Mutations in a minibinder against an integrase DNA-binding domain

The starting design is a helical minibinder of 80 residues that lays its third and fourth helices against the strands of its target, an integrase DNA-binding domain-containing protein from Sphingomonadaceae. All structures and effects on binding described here are a prediction model's estimates, not measurements.

Target sequence: MLSELAVRQAKAKEKDYKLSDSEGLYLFVAKSGRRSWRLKYRFAGKERRLVLGAYPEMSLKQARDRKLEARKLLAEGKDPGPFVRRCRV

Starting design: PNYSGVDPSKMLKKIKELMIEAGVDPKKFTEKHVKILIDLMEKHPDDIDRIVDDFVDKTGLSQYEAVLFNNHDIIKEAAQ

Here is the predicted structure of the unmutated complex.
């Protein structure tokens, strides 16, 4: 699991990389230094990925809350993709 | 995939609809950004991470990262 410090200090490298948190949540760190929260999950036998939001506008806590919302939908047999697309700015 | 016959105005309209549905202000997204997106889609077919990351790097419009990433299948269909 990630710490607030590890997220804040994640810096650009020669290649894109990711820092895993839990249950498919990860911080994507672009070569440019841009950071975004992404969720990897499986639905209907397929692997899917979604962008949840940008860091630091979306905090680690907020990203975990969004992950929990998506995991609840998955537990109900629903694809969280449509839900994430309809989330407010 | 061949996007040479794309109508940028039609594609722009569809992308703005997706932005409004997602609660994102479409004001700064214009036809020139559609053309940038098409160029990236041609250069990096099916590499959504690369397409969207390069788009944000070129334009600075990071507010559109999620909507472009999460709706890539719909946007790709609109380009055809």
């Amino acid at each position: 699991m990630l710490s607030e410090l590890a997220v804040r200090q994640a810096k650009a490298k020669e290649k894109d990389y990711k820092l895993s948190d839990s249950e498919g949540l990860y911080l994507f760190v672009a070569k440019s230094g841009r950071r975004s929260w992404r969720l990897k999950y499986r639905f209907a036998g397929k692997e899917r990925r979604l962008v949840l939001g940008a860091y630091p506008e979306m905090s680690l806590k907020q990203a975990r809350d969004r992950k929990l919302e998506a995991r609840k939908l998955l537990a109900e047999g629903k694809d969280p993709g449509p839900f994430v697309r309809r989330c407010r700015v | 995939p061949n996007y040479s016959g794309v109508d940028p105005s039609k594609m722009l309209k569809k992308i703005k609809e997706l932005m409004i549905e997602a609660g994102v202000d479409p004001k700064k997204f214009t036809e020139k950004h559609v053309k940038i997106l098409i160029d990236l889609m041609e250069k990096h077919p099916d590499d959504i991470d690369r397409i969207v990351d390069d788009f944000v790097d070129k334009t600075g419009l990071s507010q559109y990262e999620a909507v472009l990433f999460n709706n890539h299948d719909i946007i790709k269909e609109a380009a055809q």

The binder's Asp49, Asp53, Asp57 and Glu65 form salt bridges with the target's Arg34 or Arg38. Binder Phe69 lies across target Arg38, Arg49, Leu50 and Val51, and binder Asn70 hydrogen-bonds to that valine's backbone. Every mutation is in the binder, and each mutant is compared with the parent sequence, the best design up to that point.

E21S, in helix 1, leaves predicted binding about the same and is not kept. The glutamate only grazes target Arg85 and Arg86, and serine still brushes Arg85, so there seems little to lose here.

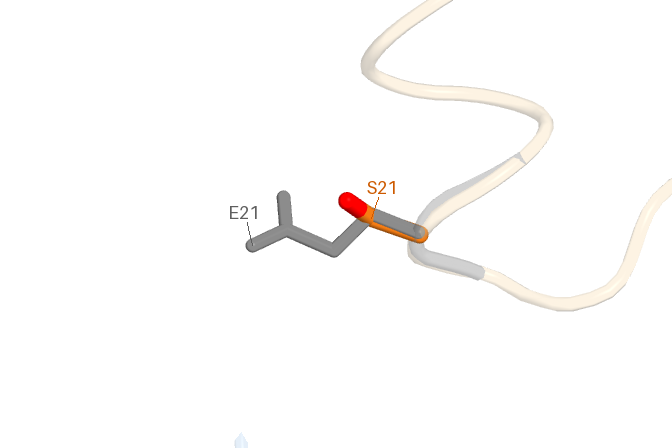
E21S, with the old side chain gray and the new one orange; target residues, blue in the close-ups, are too distant to be drawn here. Each close-up shows one of several predicted models, with close polar atoms joined by dashes; the text follows the consensus of the predictions, so the two can differ.

S62E is a predicted gain and enters the parent sequence. The serine, in helix 4, has no lasting contact with the target, whereas glutamate lies against target Arg34. A longer, acidic side chain plausibly suits this basic patch.

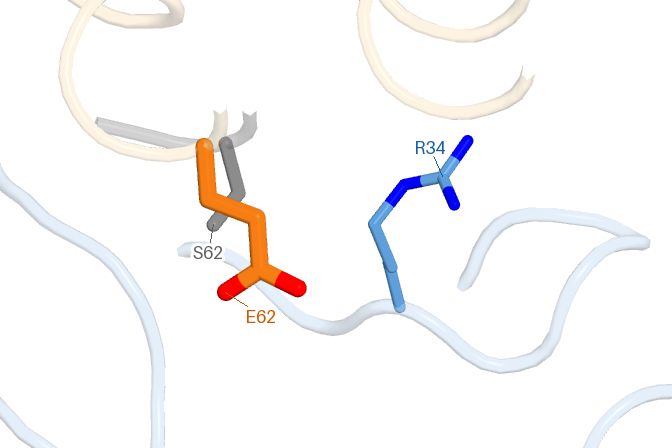
S62E with target Arg34.

E65D is predicted to be severely damaging. The glutamate, in helix 4, hydrogen-bonds to target Ser36 and pairs with target Arg38; with aspartate, the model cannot place the binder reliably. The charge is unchanged, so the shorter reach is a likely cause.

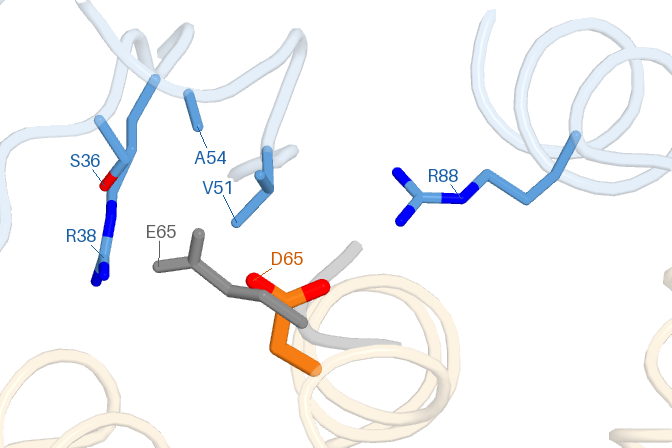
E65D with target Ser36, Arg38 and Val51.

R50P is expected to reduce affinity. The arginine makes no consistent contact, and proline just grazes target Asp16. Binder Asp47 gains a salt bridge to target Arg49, and binder Asp49 a hydrogen bond to target Tyr26, so the contacts do not explain the loss. Proline may strain helix 3.

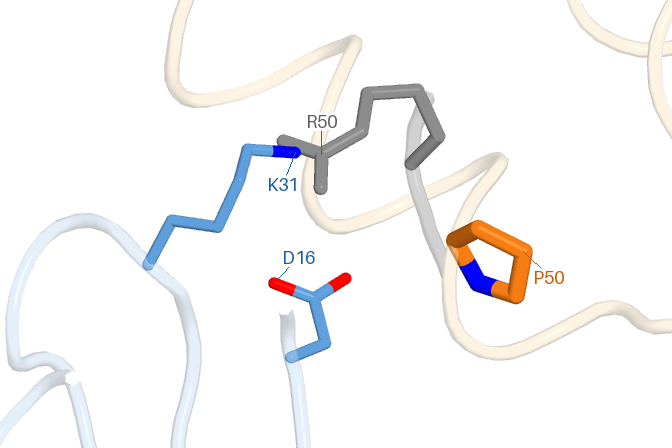
R50P with target Asp16 and Lys31.

D53L, in helix 3, is predicted to be tolerated, with no clear change, and is left out. The aspartate bonds to target Arg34 but sits near the like charge of target Asp16. Leucine packs against target Phe28 instead, and the new packing and relieved repulsion may offset the lost bonds.

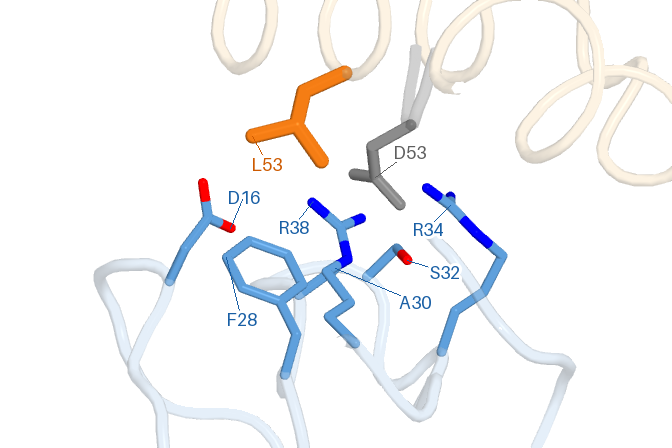
D53L with target Asp16, Phe28 and Arg34.

A22G, V24L, D57K and E62D together are strongly disfavored by the calculation, and the binder's position becomes uncertain. In the parent, binder Asp57 and Glu62 both meet target Arg34, while Ala22 and Val24 offer little contact. Reversing a charge beside that arginine is a plausible cause, but the mutations cannot be separated.

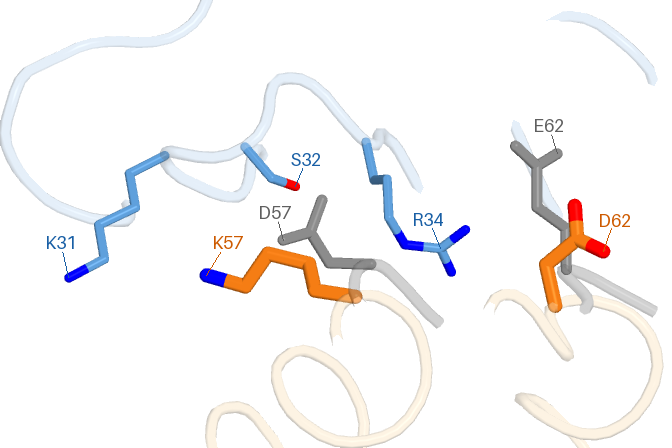
D57K and E62D with target Lys31, Ser32 and Arg34.

With E21K, A22K, I48V and A66F, predicted binding is weaker, and no dependable binding mode emerges. Phenylalanine may crowd target Val51, where the alanine fits, and the lysines bring positive charge toward the target's C-terminal arginines. Either could contribute.

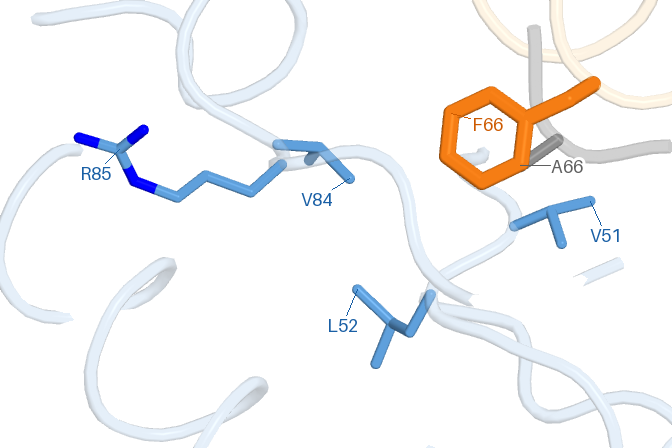
A66F with target Val51, Leu52 and Arg85.

E65Q is a predicted loss. Glutamine keeps the glutamate's length but cannot form its salt bridge with target Arg38, and the modelled docking is unreliable. Taken with E65D, this suggests that the position needs both reach and charge.

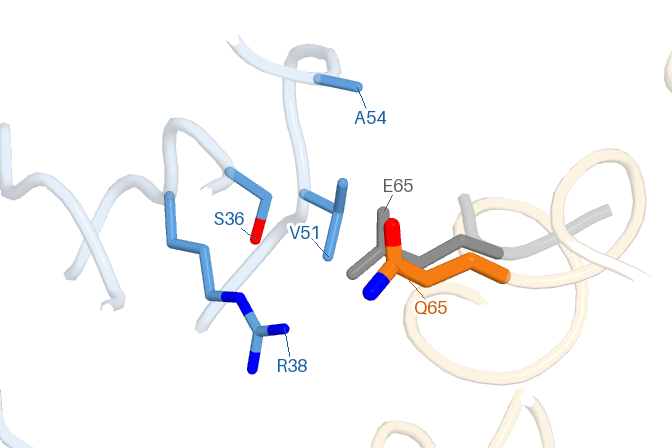
E65Q with target Ser36, Arg38 and Val51.

P8A, K16R, V56I and N70P are expected to reduce affinity sharply, leaving the complex poorly defined. Binder positions 8 and 16 have no regular target contact, and binder Val56 rests on target Arg34. Proline at 70 removes the side chain that bonds to target Val51 and could distort helix 4, making it the leading suspect, though it is not tested alone.

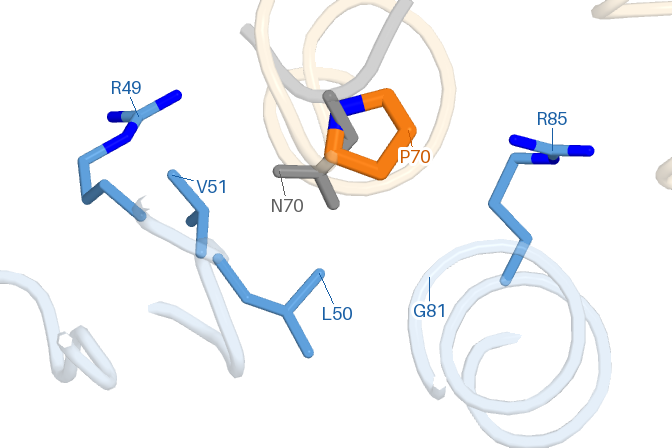
N70P with target Leu50, Val51 and Arg85.

E62W leaves expected affinity essentially unchanged, and the glutamate stays. Tryptophan gives up the packing on target Arg34 and finds no stable substitute. Neither that contact nor the negative charge, then, fully explains the earlier predicted gain over serine.

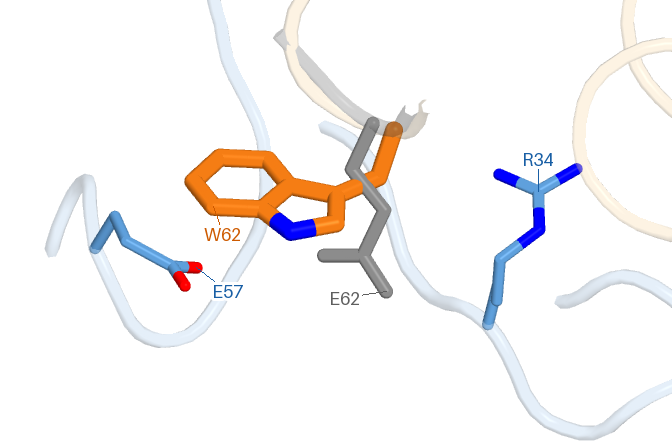
E62W with target Arg34 and Glu57.

D49H, in helix 3, is disfavored by the calculation. The aspartate packs against target Phe28 and forms salt bridges with target Arg38 and Arg49. Histidine touches all three and hydrogen-bonds to target Tyr26 and Arg38, but these contacts apparently cannot replace a negative charge between the arginines.

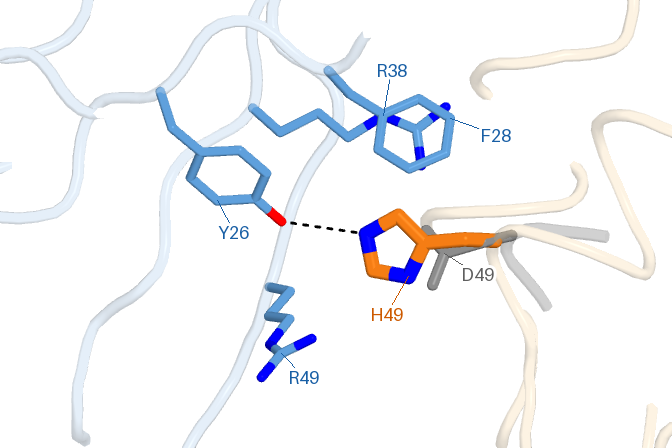
D49H with target Tyr26, Phe28, Arg38 and Arg49.

V24N, D49P, F69S and N70H bring a large predicted loss, with no trustworthy placement of the binder. Together they remove the acid at 49, the ring at 69 and the asparagine that bonds to target Val51, and put a proline in helix 3. The share of each is unknown.

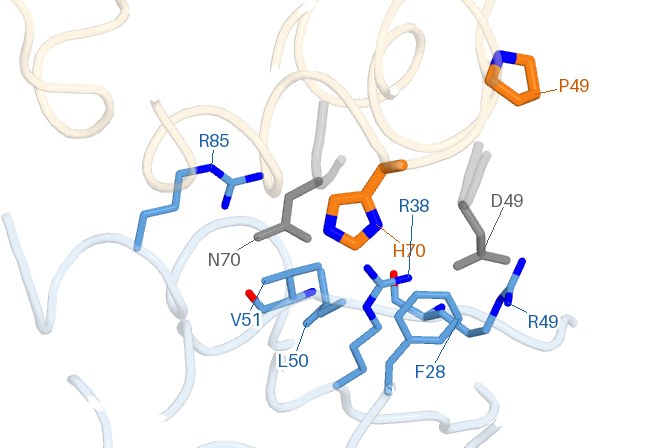
N70H and D49P, laid onto the parent's pose, with target Arg38, Arg49, Val51 and Arg85.

F69V is predicted to be highly advantageous and is carried forward. The phenylalanine spreads over target Arg38 and Arg49 through Val51, whereas valine packs only on Val51. Binder Asp49 now hydrogen-bonds to target Tyr26 and binder Arg50 meets target Asp16, while binder Val56 and Asp57 loosen from target Arg34. The smaller side chain probably lets the helices settle more comfortably on the strands.

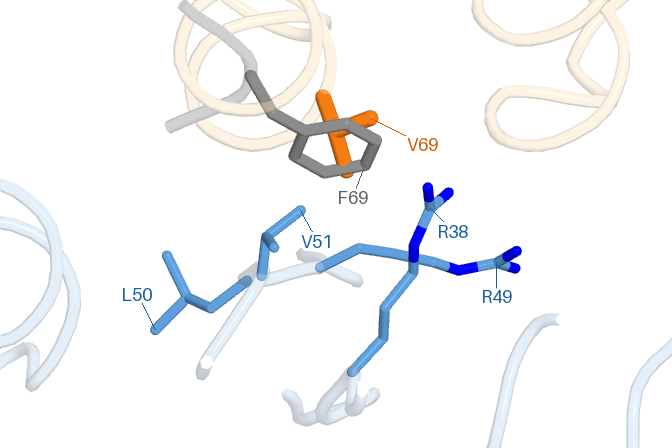
F69V with target Arg38, Arg49, Leu50 and Val51.

D7N, K10E, I48V and N71G are jointly favored by the calculation, and all four join the parent sequence. Binder positions 7 and 10 stay clear of the target, and 48 still just brushes target Arg49. Position 71 trades glancing contacts with target Arg48 and Arg85 for one with Phe83. Binder Leu18 and Glu21 now pack on that phenylalanine, and Glu21 bonds to the backbone of target Val84. Glycine may make room for this target loop, but no mutant isolates its effect.

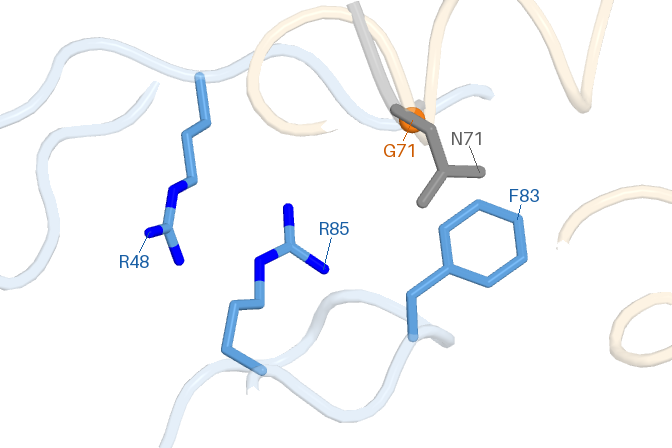
N71G with target Arg48, Phe83 and Arg85.

A22L makes predicted binding much weaker. The alanine, in helix 1, packs against target Phe83, but leucine meets target Arg85 instead and the binder shifts. Binder Leu18 and Glu21 lose their hold on the same loop, suggesting that the larger side chain pushes Phe83 out of its seat.

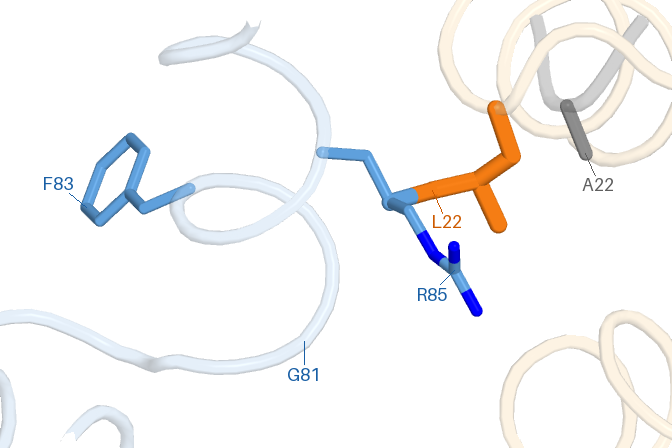
A22L with target Gly81, Phe83 and Arg85.

V48T, V56H, D57Y and D73R are predicted to be very damaging, and the model finds no convincing arrangement. The binder's two valines barely reach the target, and its Asp57 rests on target Lys31. Binder Asp73 pairs with target Arg48 and Arg85, so an arginine there would probably be repelled, although the other mutations may matter too.

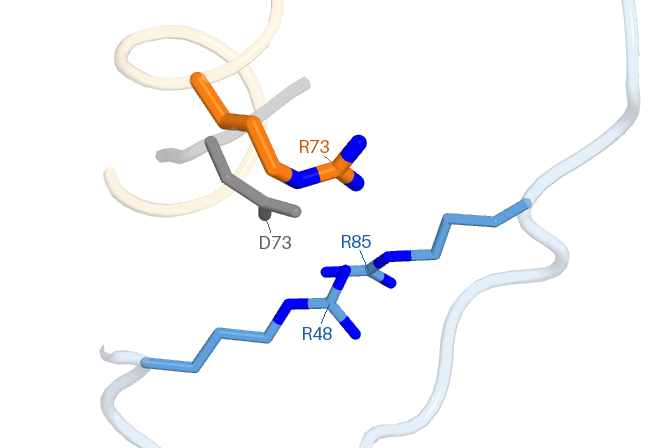
D73R, laid onto the parent's pose, with target Arg48 and Arg85.

I74W, in helix 4, is about neutral in the calculation and is not adopted. Like isoleucine, tryptophan packs against target Phe83, but it exchanges target Arg85 for Arg48. The salt bridges from binder Asp53 to target Arg34 and from binder Asp73 to target Arg85 disappear, perhaps cancelling any benefit of the larger ring.

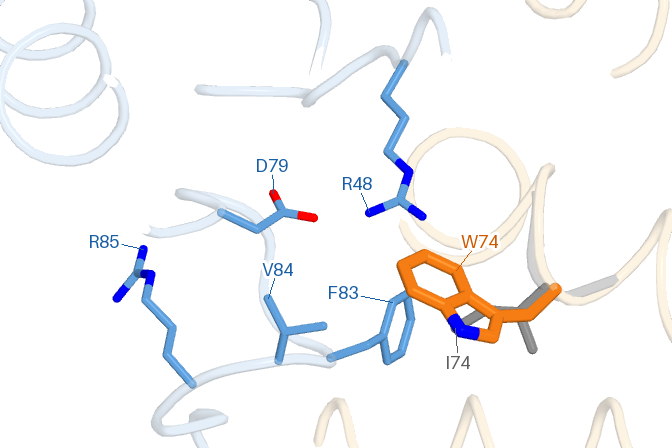
I74W with target Arg48, Phe83 and Arg85.

L18E, E21S, D54Y and E62Q cause a steep predicted loss. The binder shifts, positions 18 and 21 release target Phe83, and the salt bridges from 54 to target Lys31 and from 62 to target Arg34 are gone. No single cause is established, and the earlier tolerance of E21S need not hold now that Glu21 grips the target loop.

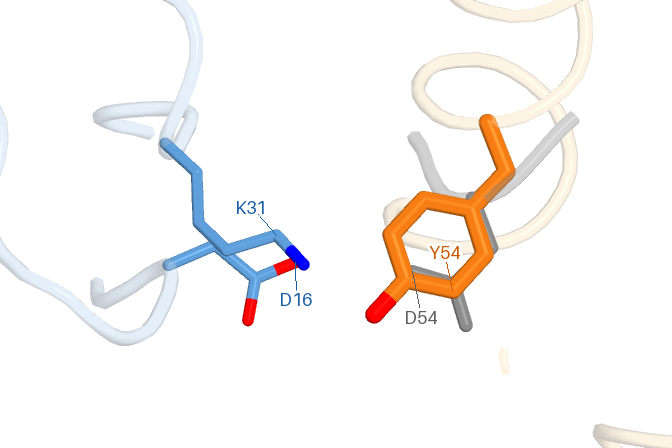
D54Y with target Asp16 and Lys31.

The best design overall carries D7N, K10E, I48V, S62E, F69V and N71G. Its predicted binding is much stronger than that of the starting design, and its interface is modelled with confidence.

Final design: PNYSGVNPSEMLKKIKELMIEAGVDPKKFTEKHVKILIDLMEKHPDDVDRIVDDFVDKTGLEQYEAVLVNGHDIIKEAAQ

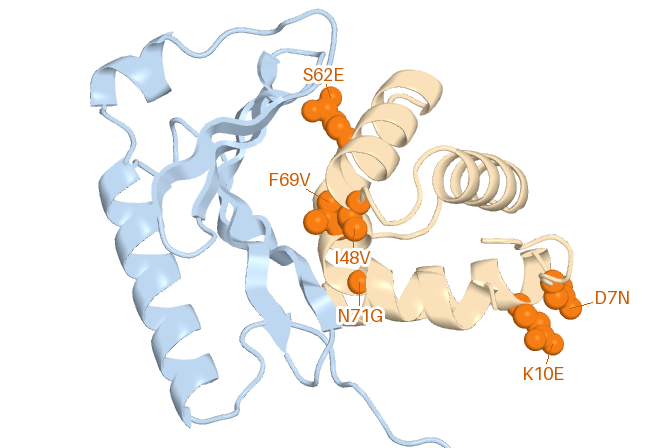
The whole final complex, with the target pale blue, the binder pale orange and the side chains that differ from the start as orange spheres.

The predictions favor an acidic binder face over the target's basic strands. The clearest preferences are for glutamate at binder position 65, reaching target Arg34 and Arg38, and aspartate at 49, between target Arg38 and Arg49. Binder Asp53, Asp54, Glu62, Asp73 and Glu77 add salt bridges, though 53 accepts leucine and 62 tryptophan in the parents tested.

They also favor compact side chains over target Val51, with valine at binder position 69 flanked by Ala66 and by Asn70, which bonds to the target backbone. Target Phe83 is cradled by binder Leu18, Glu21, Ala22, Val67, Asn70 and Ile74, with room for a larger residue at 74 but apparently not at 22. The calculations argue against shortening or neutralizing binder Glu65, replacing the acid at 49, adding bulk at 22 or 69, and putting proline in the contact helices. On the weaker evidence of combined mutations, they also discourage positive charges facing the target's arginines.